Engineer: The target is a bacterial glutathione transferase: MKLYGHPGSTCTRKVLATLAEKGEEVEFVLVDLMGGEQKSLAHLARQPFGVVPVLEDGGFVLYESGAIVRYLDDRLPGARLVPADPRARAEMERWISVEHSYLAKPVSGILFQKVIAPMRGGRPDGAVVDEARAEAARVLDVVDAALAGRAYLAGDGFSLAEIGYLPVVESLFVAGEGELVASRENVAAWWDRVSGRPSWRRVIGKA

The starting nanobody, numbered sequentially along its chain, is: EVQLVESGGGLVQAGGSLRLSCVASGIYNQEVPRAWYRQPPGNERDWVATIETQAFKAADSVKGRFTVSRDNAKNTLYLQMNSLEPEDTATYYCWDRGHLIWGQGTLVTVSS

Modelled complex:
């Protein structure tokens, strides 16, 4: 089983976290995103949109991290990351959709403005950062309310919802915006719980 | 596992020099852009300098005083800081664009 990806890719990290939760290792094939390898003919044959990650399992080639993590949860032994209960599973899917639709973009915008763009002398656009911060804050307010009296997003178990949030919320800390998490009691407690897992610490190089 | 470890910080008098090192371990693409940032006490983290391939670019506030180099055989990034000023007092961080990872930081204190 091969995983084509980049360790700095948020979507690759979802797959790596899933594998780590399953206690599984794969052959990791680095795709040089800085050099544009994701746009090479060889990679486009695996992933026509020119992005990572891509899973190869024998003759089966699968892209889209959401599809990959669900495939791995079904295929691999170990703790189930998709709840069996239909309502818990619907909750998991809702929170994955919320992250994708409302949180991913403002967080990536913050990271770009504050860290990536300045690397070449670019200046952060303060208005763009302020707007993205407000958007991320609004989503985290909704998540904070939902976590009241709950250990995890889908209820009482760690799920693919947590996998979906781990890389995006980590990016807030990388960008120096950890206060968005720390100032929200339920989000902060939840983050301490999920980010402390050996699986996630391994993905970000802390274990 | 990828880690960045900064070293070489310390107390120095104004006008002095320091050389910071950032050693990378784990799987590492030596051609990816790397940078130095600094966080003055009570302030946000600011860009200092970036090295891409063989050339570097530095912030206006340190231009001509700080230089960046890399030793790919040792997976090490260097920041040479000359003509230090009290305003250079900060925790200095190494940043790897390819892995989106910070080092733990090294403190530089410049006394007047």
């Amino acid at each position: 089983m091969k995983l084509y990806g980049h360790p700095g890719s948020t979507c690759t990290r979802k797959v790596l976290a899933t594998l780590a939760e399953k206690g599984e290792e794969v052959e990791f094939v680095l795709v040089d995103l800085m050099g544009g390898e994701q746009k090479s003919l060889a990679h486009l044959a695996r992933q026509p949109f020119g992005v990572v990650p891509v899973l190869e399992d024998g003759g089966f080639v699968l892209y889209e991290s959401g599809a990959i993590v669900r495939y791995l949860d079904d295929r691999l032994p170990g703790a189930r990351l998709v709840p069996a209960d239909p309502r818990a599973r619907a909750e998991m899917e809702r929170w994955i959709s919320v992250e994708h639709s409302y949180l991913a973009k403002p967080v990536s915008g913050i990271l770009f403005q504050k860290v990536i763009a300045p690397m070449r002398g670019g200046r952060p656009d303060g208005a763009v950062v302020d707007e993205a911060r407000a958007e991320a804050a609004r989503v985290l307010d909704v998540v904070d309310a939902a976590l009241a009296g709950r250990a995890y997003l889908a209820g009482d178990g760690f799920s693919l919802a947590e996998i979906g949030y781990l890389p995006v919320v980590e990016s807030l800390f990388v960008a120096g915006e950890g206060e968005l998490v720390a100032s929200r009691e339920n989000v902060a407690a939840w983050w301490d719980r999920v980010s402390g897992r050996p699986s996630w610490r391994r993905v970000i190089g802390k274990a | 596992e990828v880690q960045l470890v900064e070293s070489g910080g310390g107390l120095v008098q104004a006008g002095g020099s320091l050389r910071l090192s950032c050693v990378a371990s784990g799987i590492y693409n030596q051609e990816v852009p790397r940078a130095w940032y600094r966080q003055p006490p009570g302030n946000e983290r600011d860009w200092v300098a970036t090295i891409e391939t063989q050339a570097f670019k530095a912030a206006d506030s340190v231009k001509g005083r700080f230089t960046v180099s890399r030793d790919n055989a040792k997976n090490t990034l260097y920041l040479q800081m000359n003509s230090l000023e009290p305003e250079d007092t900060a925790t200095y961080y190494c940043w790897d664009r390819g892995h989106l990872i910070w080092g733990q930081g090294t403190l530089v204190t410049v006394s007047s």

Analyst: All structures and effects of sequence changes here are inferred from computer predictions, not measured.

Engineer: The first candidate changes R to H at position 34 and R to K at 97. Is it expected to keep, gain or lose binding?

Analyst: Likely to lose a great deal. Binder R34, in CDR1, only grazes target M119, while R97, in CDR3, rests against target I116 and M119. The variant has no reliable placement. Lysine keeps the charge, so arginine's reach or flat tip may matter, though either change could be responsible.

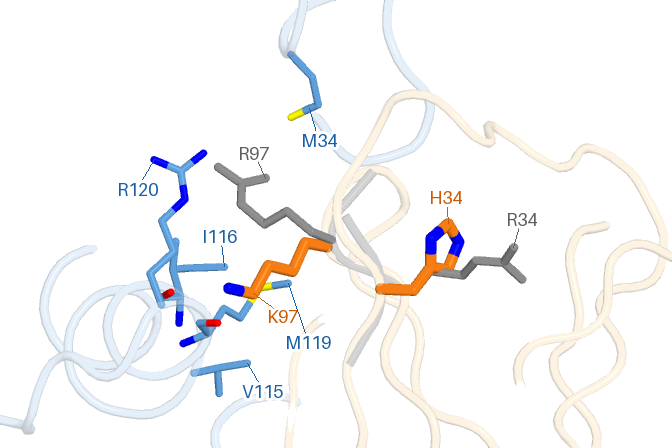
R to H at 34 and R to K at 97 near target I116 and M119, with old side chains gray, new ones orange and target residues blue. Throughout, dashed lines are the polar contacts of just the one model drawn; the text follows the consensus of the predictions, so the two can differ.

Engineer: Gain, loss or no change from P to K at position 33 with R to K at 97?

Analyst: A large predicted loss. Binder P33, in CDR1, brushes target M34 and M119, and replacing it may loosen the loop. Both candidates share K97, which makes it a suspect without isolating it.

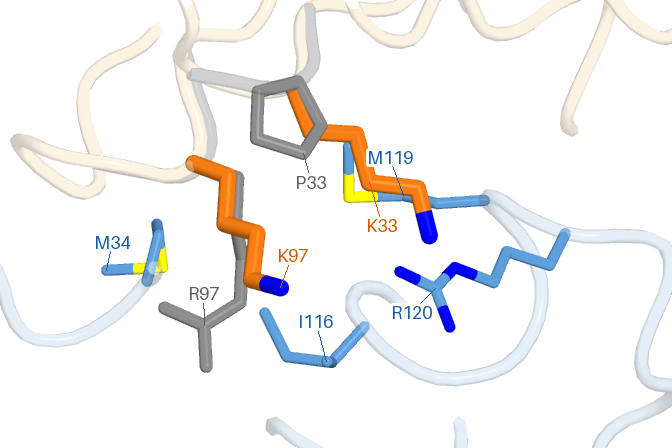
P to K at 33 and R to K at 97, beside target M34, I116 and M119.

Engineer: Do K to S at position 57 and L to Y at 100 strengthen or weaken the complex?

Analyst: They weaken it sharply in the model. Binder K57, in CDR2, lies against target R120 and hydrogen-bonds to its backbone, probably beyond serine's reach. L100, in CDR3, sits against target G8, where tyrosine may be too bulky.

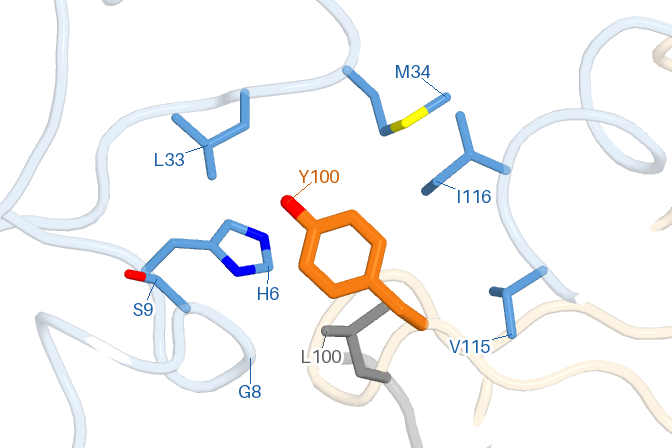
L to Y at 100, with target G8, V115 and I116.

Engineer: Claim: N to R at position 29 with L to G at 100 binds better than the working design. Agree or disagree?

Analyst: Disagree; predicted binding is far worse. Binder N29, in CDR1, hardly meets target D32. Glycine at 100 removes the side chain covering target G8 and makes the loop more flexible. With tyrosine also faring badly, leucine's fit may matter.

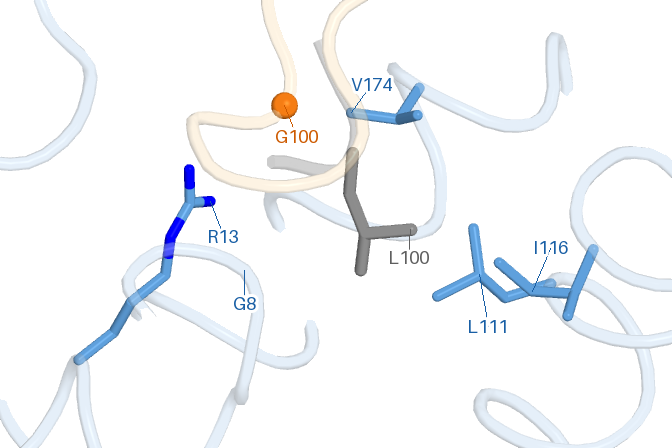
L to G at 100, with target G8, L111 and V174.

Engineer: Should A to Y at position 58 with R to F at 97 keep, gain or lose binding?

Analyst: Likely to lose it heavily. Binder A58, in CDR2, has no consistent contact, so the contacts say little about that change. Phenylalanine might seem suited to target I116 and M119, but it lacks arginine's flexibility and charged tip, and no dependable complex emerges.

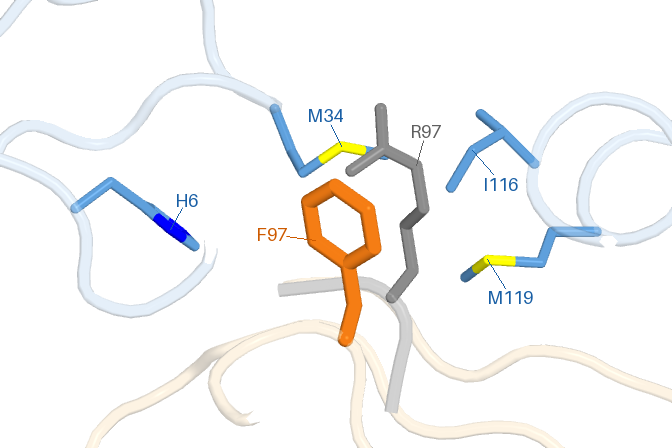
R to F at 97, beside target M34, I116 and M119.

Engineer: H to N at position 99 and L to K at 100: gain, loss or no change?

Analyst: A large computed loss. Binder H99, in CDR3, leans on target P7 and hydrogen-bonds through its backbone to target R13. Asparagine gives up the ring, and K100 replaces a nonpolar side chain with a charged one. Either could unsettle the loop.

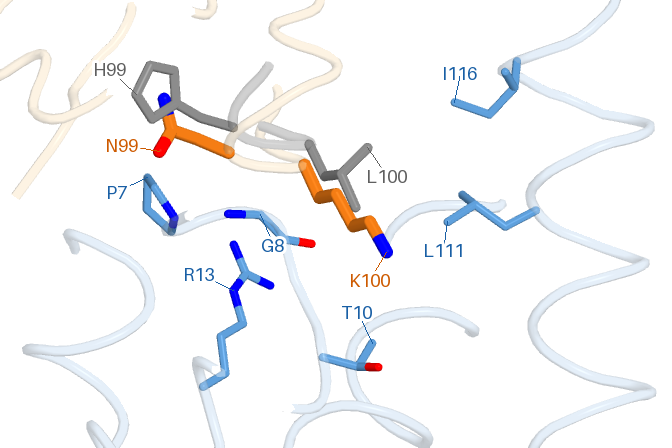
H to N at 99 and L to K at 100, near target P7, G8 and R13.

Engineer: Is the complex stronger or weaker with W to Q at position 95 and H to W at 99?

Analyst: Much weaker, by prediction. Binder W95, in CDR3, covers the hydrophobic patch of target V115, M119 and V174. Polar glutamine is probably a poor substitute, and tryptophan at 99 may crowd target P7. The working design is still the starting sequence.

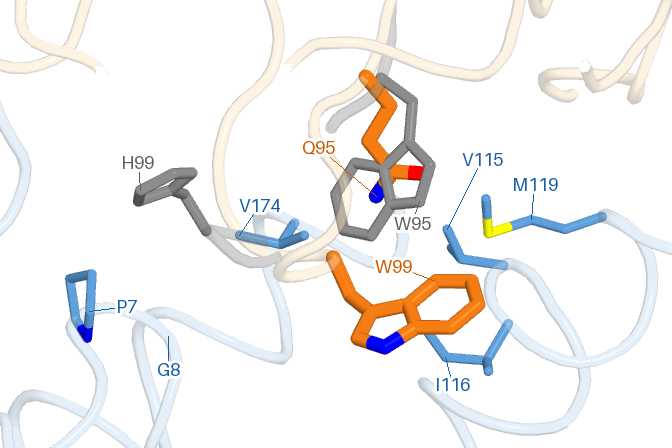
W to Q at 95 and H to W at 99, with target P7, V115, M119 and V174.

Engineer: Claim: W to F at position 95 with G to L at 98 makes a better binder. Agree?

Analyst: Agree, it is predicted to bind far better, and becomes the working design. Binder F95 still covers target V115, M119 and V174. In CDR3, G98 offered just a backbone hydrogen bond to target H6; L98 nestles against target H6 and P7 and forms a backbone-to-backbone bond with G8. The added nonpolar surface plausibly helps, though the changes share the credit.

Elsewhere, binder V2 gains a backbone bond with target G205, Y37 meets target M119, and L100 replaces W102 in packing against target V174. Binder K57 loses its bond to target R120.

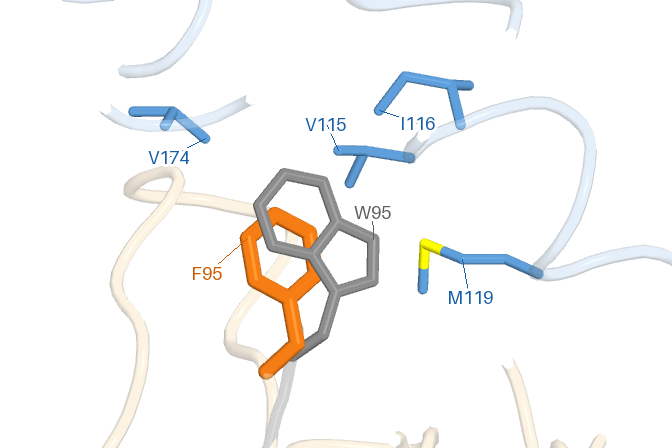
W to F at 95, against target V115, M119 and V174.

Engineer: What is expected from N to I at position 29 with F to I at 95: binding kept, gained or lost?

Analyst: Likely lost, by a wide margin. Binder N29 has no stable contact here. Isoleucine at 95 stays hydrophobic, but its branched shape may not cover target V115, M119 and V174 as a flat ring does.

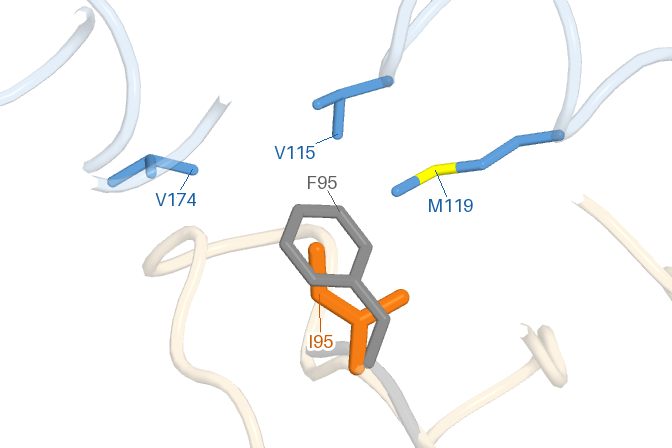
F to I at 95, facing target V115, M119 and V174.

Engineer: Gain, loss or no change from Y to L at position 28 and F to D at 95?

Analyst: A large loss in the model. Binder Y28, in CDR1, rests on target L30, and leucine offers less surface. Aspartate at 95 would put a charge against the hydrophobic patch, probably the greater cost.

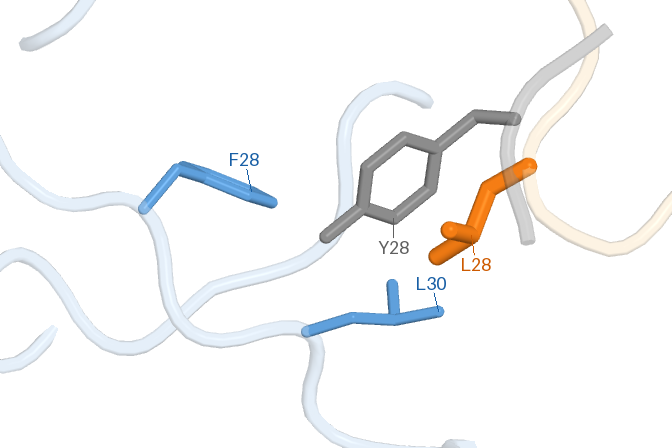
Y to L at 28, beside target F28 and L30.

Engineer: Do T to N at position 50 and F to S at 95 strengthen or weaken the complex?

Analyst: They are predicted to weaken it greatly. Binder T50, in CDR2, touches target M119 and hydrogen-bonds to its backbone. Asparagine alters that geometry while small, polar serine removes the ring at 95, so both may disturb the hold on that methionine.

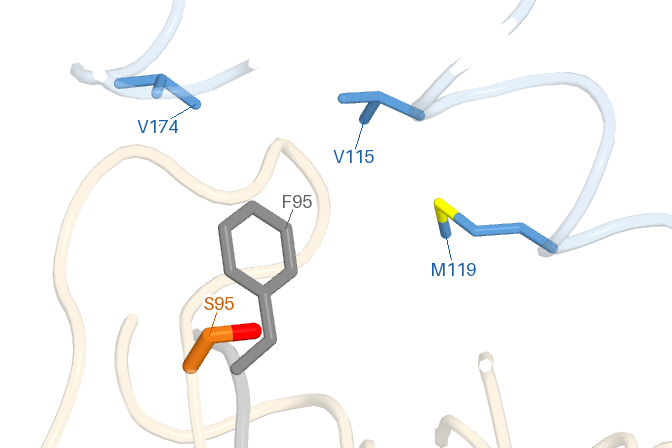
F to S at 95, with target V115, M119 and V174.

Engineer: Claim: F to W at position 95 with R to N at 97 improves on the working design. Agree or disagree?

Analyst: Disagree; computed binding is far worse. Binder R97 now lies against target M34 and M119, which shorter asparagine may not reach. Tryptophan fitted at 95 in the starting design, but may not suit the altered loop.

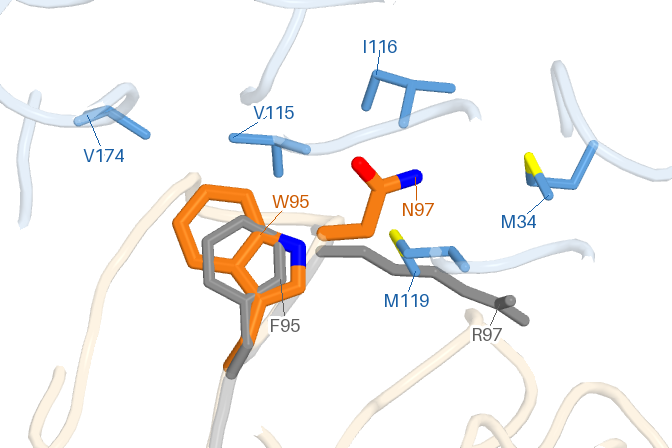
F to W at 95 and R to N at 97, near target M34, V115 and M119.

Engineer: Is A to R at position 35 with L to W at 98 expected to keep, gain or lose binding?

Analyst: Likely to lose much of it. Binder A35, in CDR1, sits against target M119, probably leaving little room for arginine. Rigid tryptophan at 98 could also crowd target H6 and P7 and disrupt the backbone bond with G8. The model finds no trustworthy arrangement.

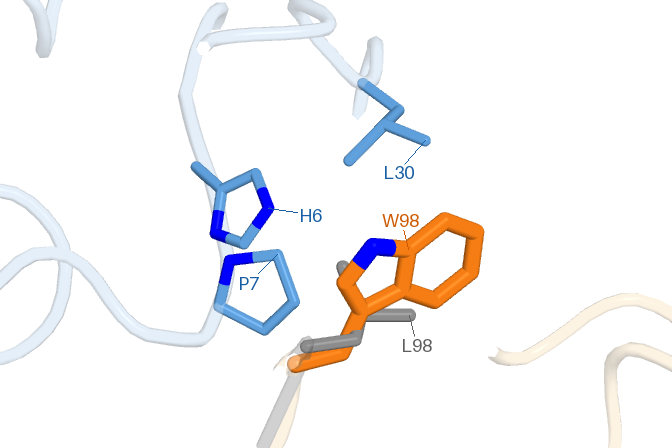
L to W at 98, by target H6, P7 and L30.

Engineer: F to W at position 95 and R to G at 97: gain, loss or no change?

Analyst: A large predicted loss. Glycine removes the binder side chain lying against target M34 and M119. Every replacement of R97 has fared badly, which suggests it matters, although each came with another change.

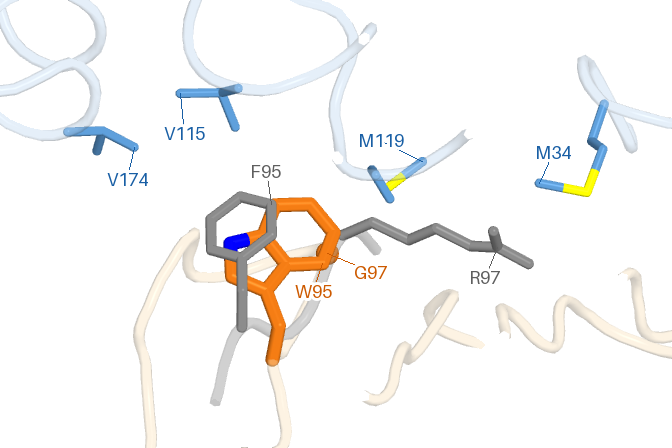
F to W at 95 and R to G at 97, with target M34, M119 and V174.

Engineer: Do L to M at position 98 and H to Y at 99 strengthen or weaken the complex?

Analyst: They strengthen it in the model, and both enter the working design. Binder M98 keeps leucine's contacts with target H6, P7 and G8 and also reaches L30. Y99 retains the contact with target P7 and the backbone bond to R13, adding target I204 and G205. Longer reach without tryptophan's bulk may explain the gain, but neither change is isolated.

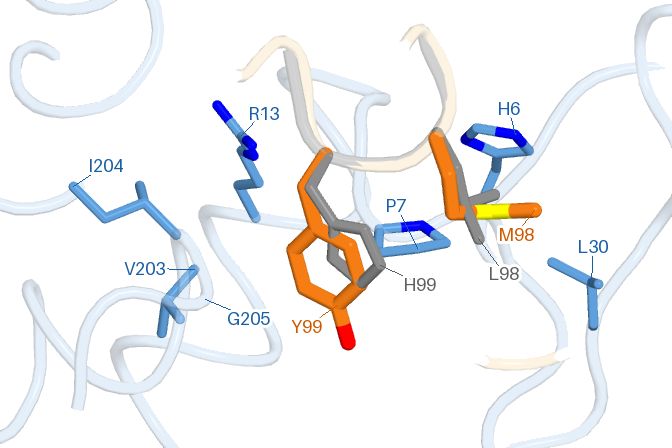
L to M at 98 and H to Y at 99, among target H6, P7, R13, L30, I204 and G205.

Engineer: Claim: N to V at position 29 with F to W at 95 binds better. Agree or disagree?

Analyst: Disagree; it is predicted to bind far worse, and the nanobody shifts on the target. Binder N29 only skimmed target L30, whereas V29 rests on target F28. W95 keeps target V115 and M119 but loses V174, and binder R97 leaves target M34. Binder E44 moves away from the like charge of target E177, evidently without compensating. The larger ring may force the shift, though valine could contribute.

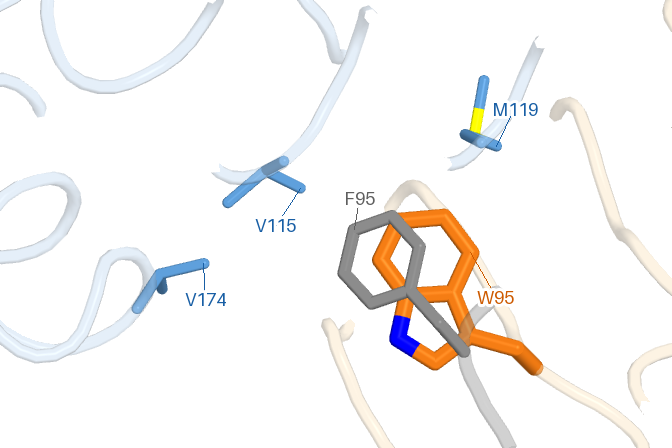
F to W at 95, beside target V115, M119 and V174.

Engineer: Which design is best overall?

Analyst: The one carrying W to F at 95, G to M at 98 and H to Y at 99. Its modelled interface is confident, and predicted binding is far better than at the start: EVQLVESGGGLVQAGGSLRLSCVASGIYNQEVPRAWYRQPPGNERDWVATIETQAFKAADSVKGRFTVSRDNAKNTLYLQMNSLEPEDTATYYCFDRMYLIWGQGTLVTVSS

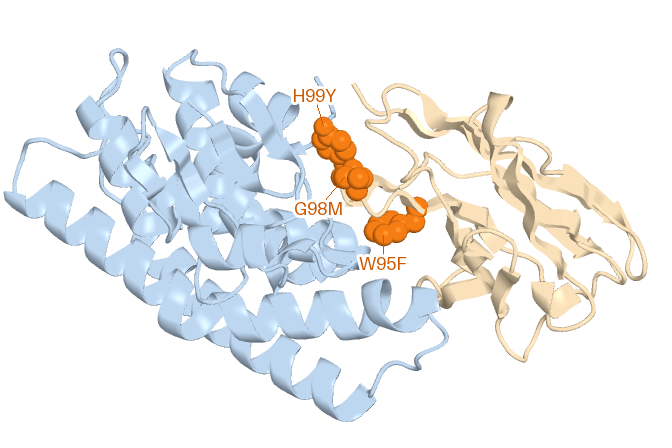
The final complex, target pale blue and binder pale orange, with side chains that differ from the start as orange spheres.

Engineer: What does this target want from a binder?

Analyst: The predictions favor an aromatic ring at binder position 95, preferably phenylalanine, over target V115, M119 and V174. They favor keeping R97 against target M34 and M119, and L100 against G8 and V174. Flexible, nonpolar methionine at 98 and tyrosine at 99 span the target's H6 to G8 loop and reach L30 and I204.

Around that core, binder A35 stays small beside target M119, while Y37, W47, T50 and W102 hydrogen-bond to the target's backbone. Binder E44 and D60 form salt bridges with target K114 and R123.

Since every change came paired, the cautions are inferences: avoid nonaromatic residues at 95, replacements for R97 or L100, tryptophan at 98 or 99, and bulk at 35.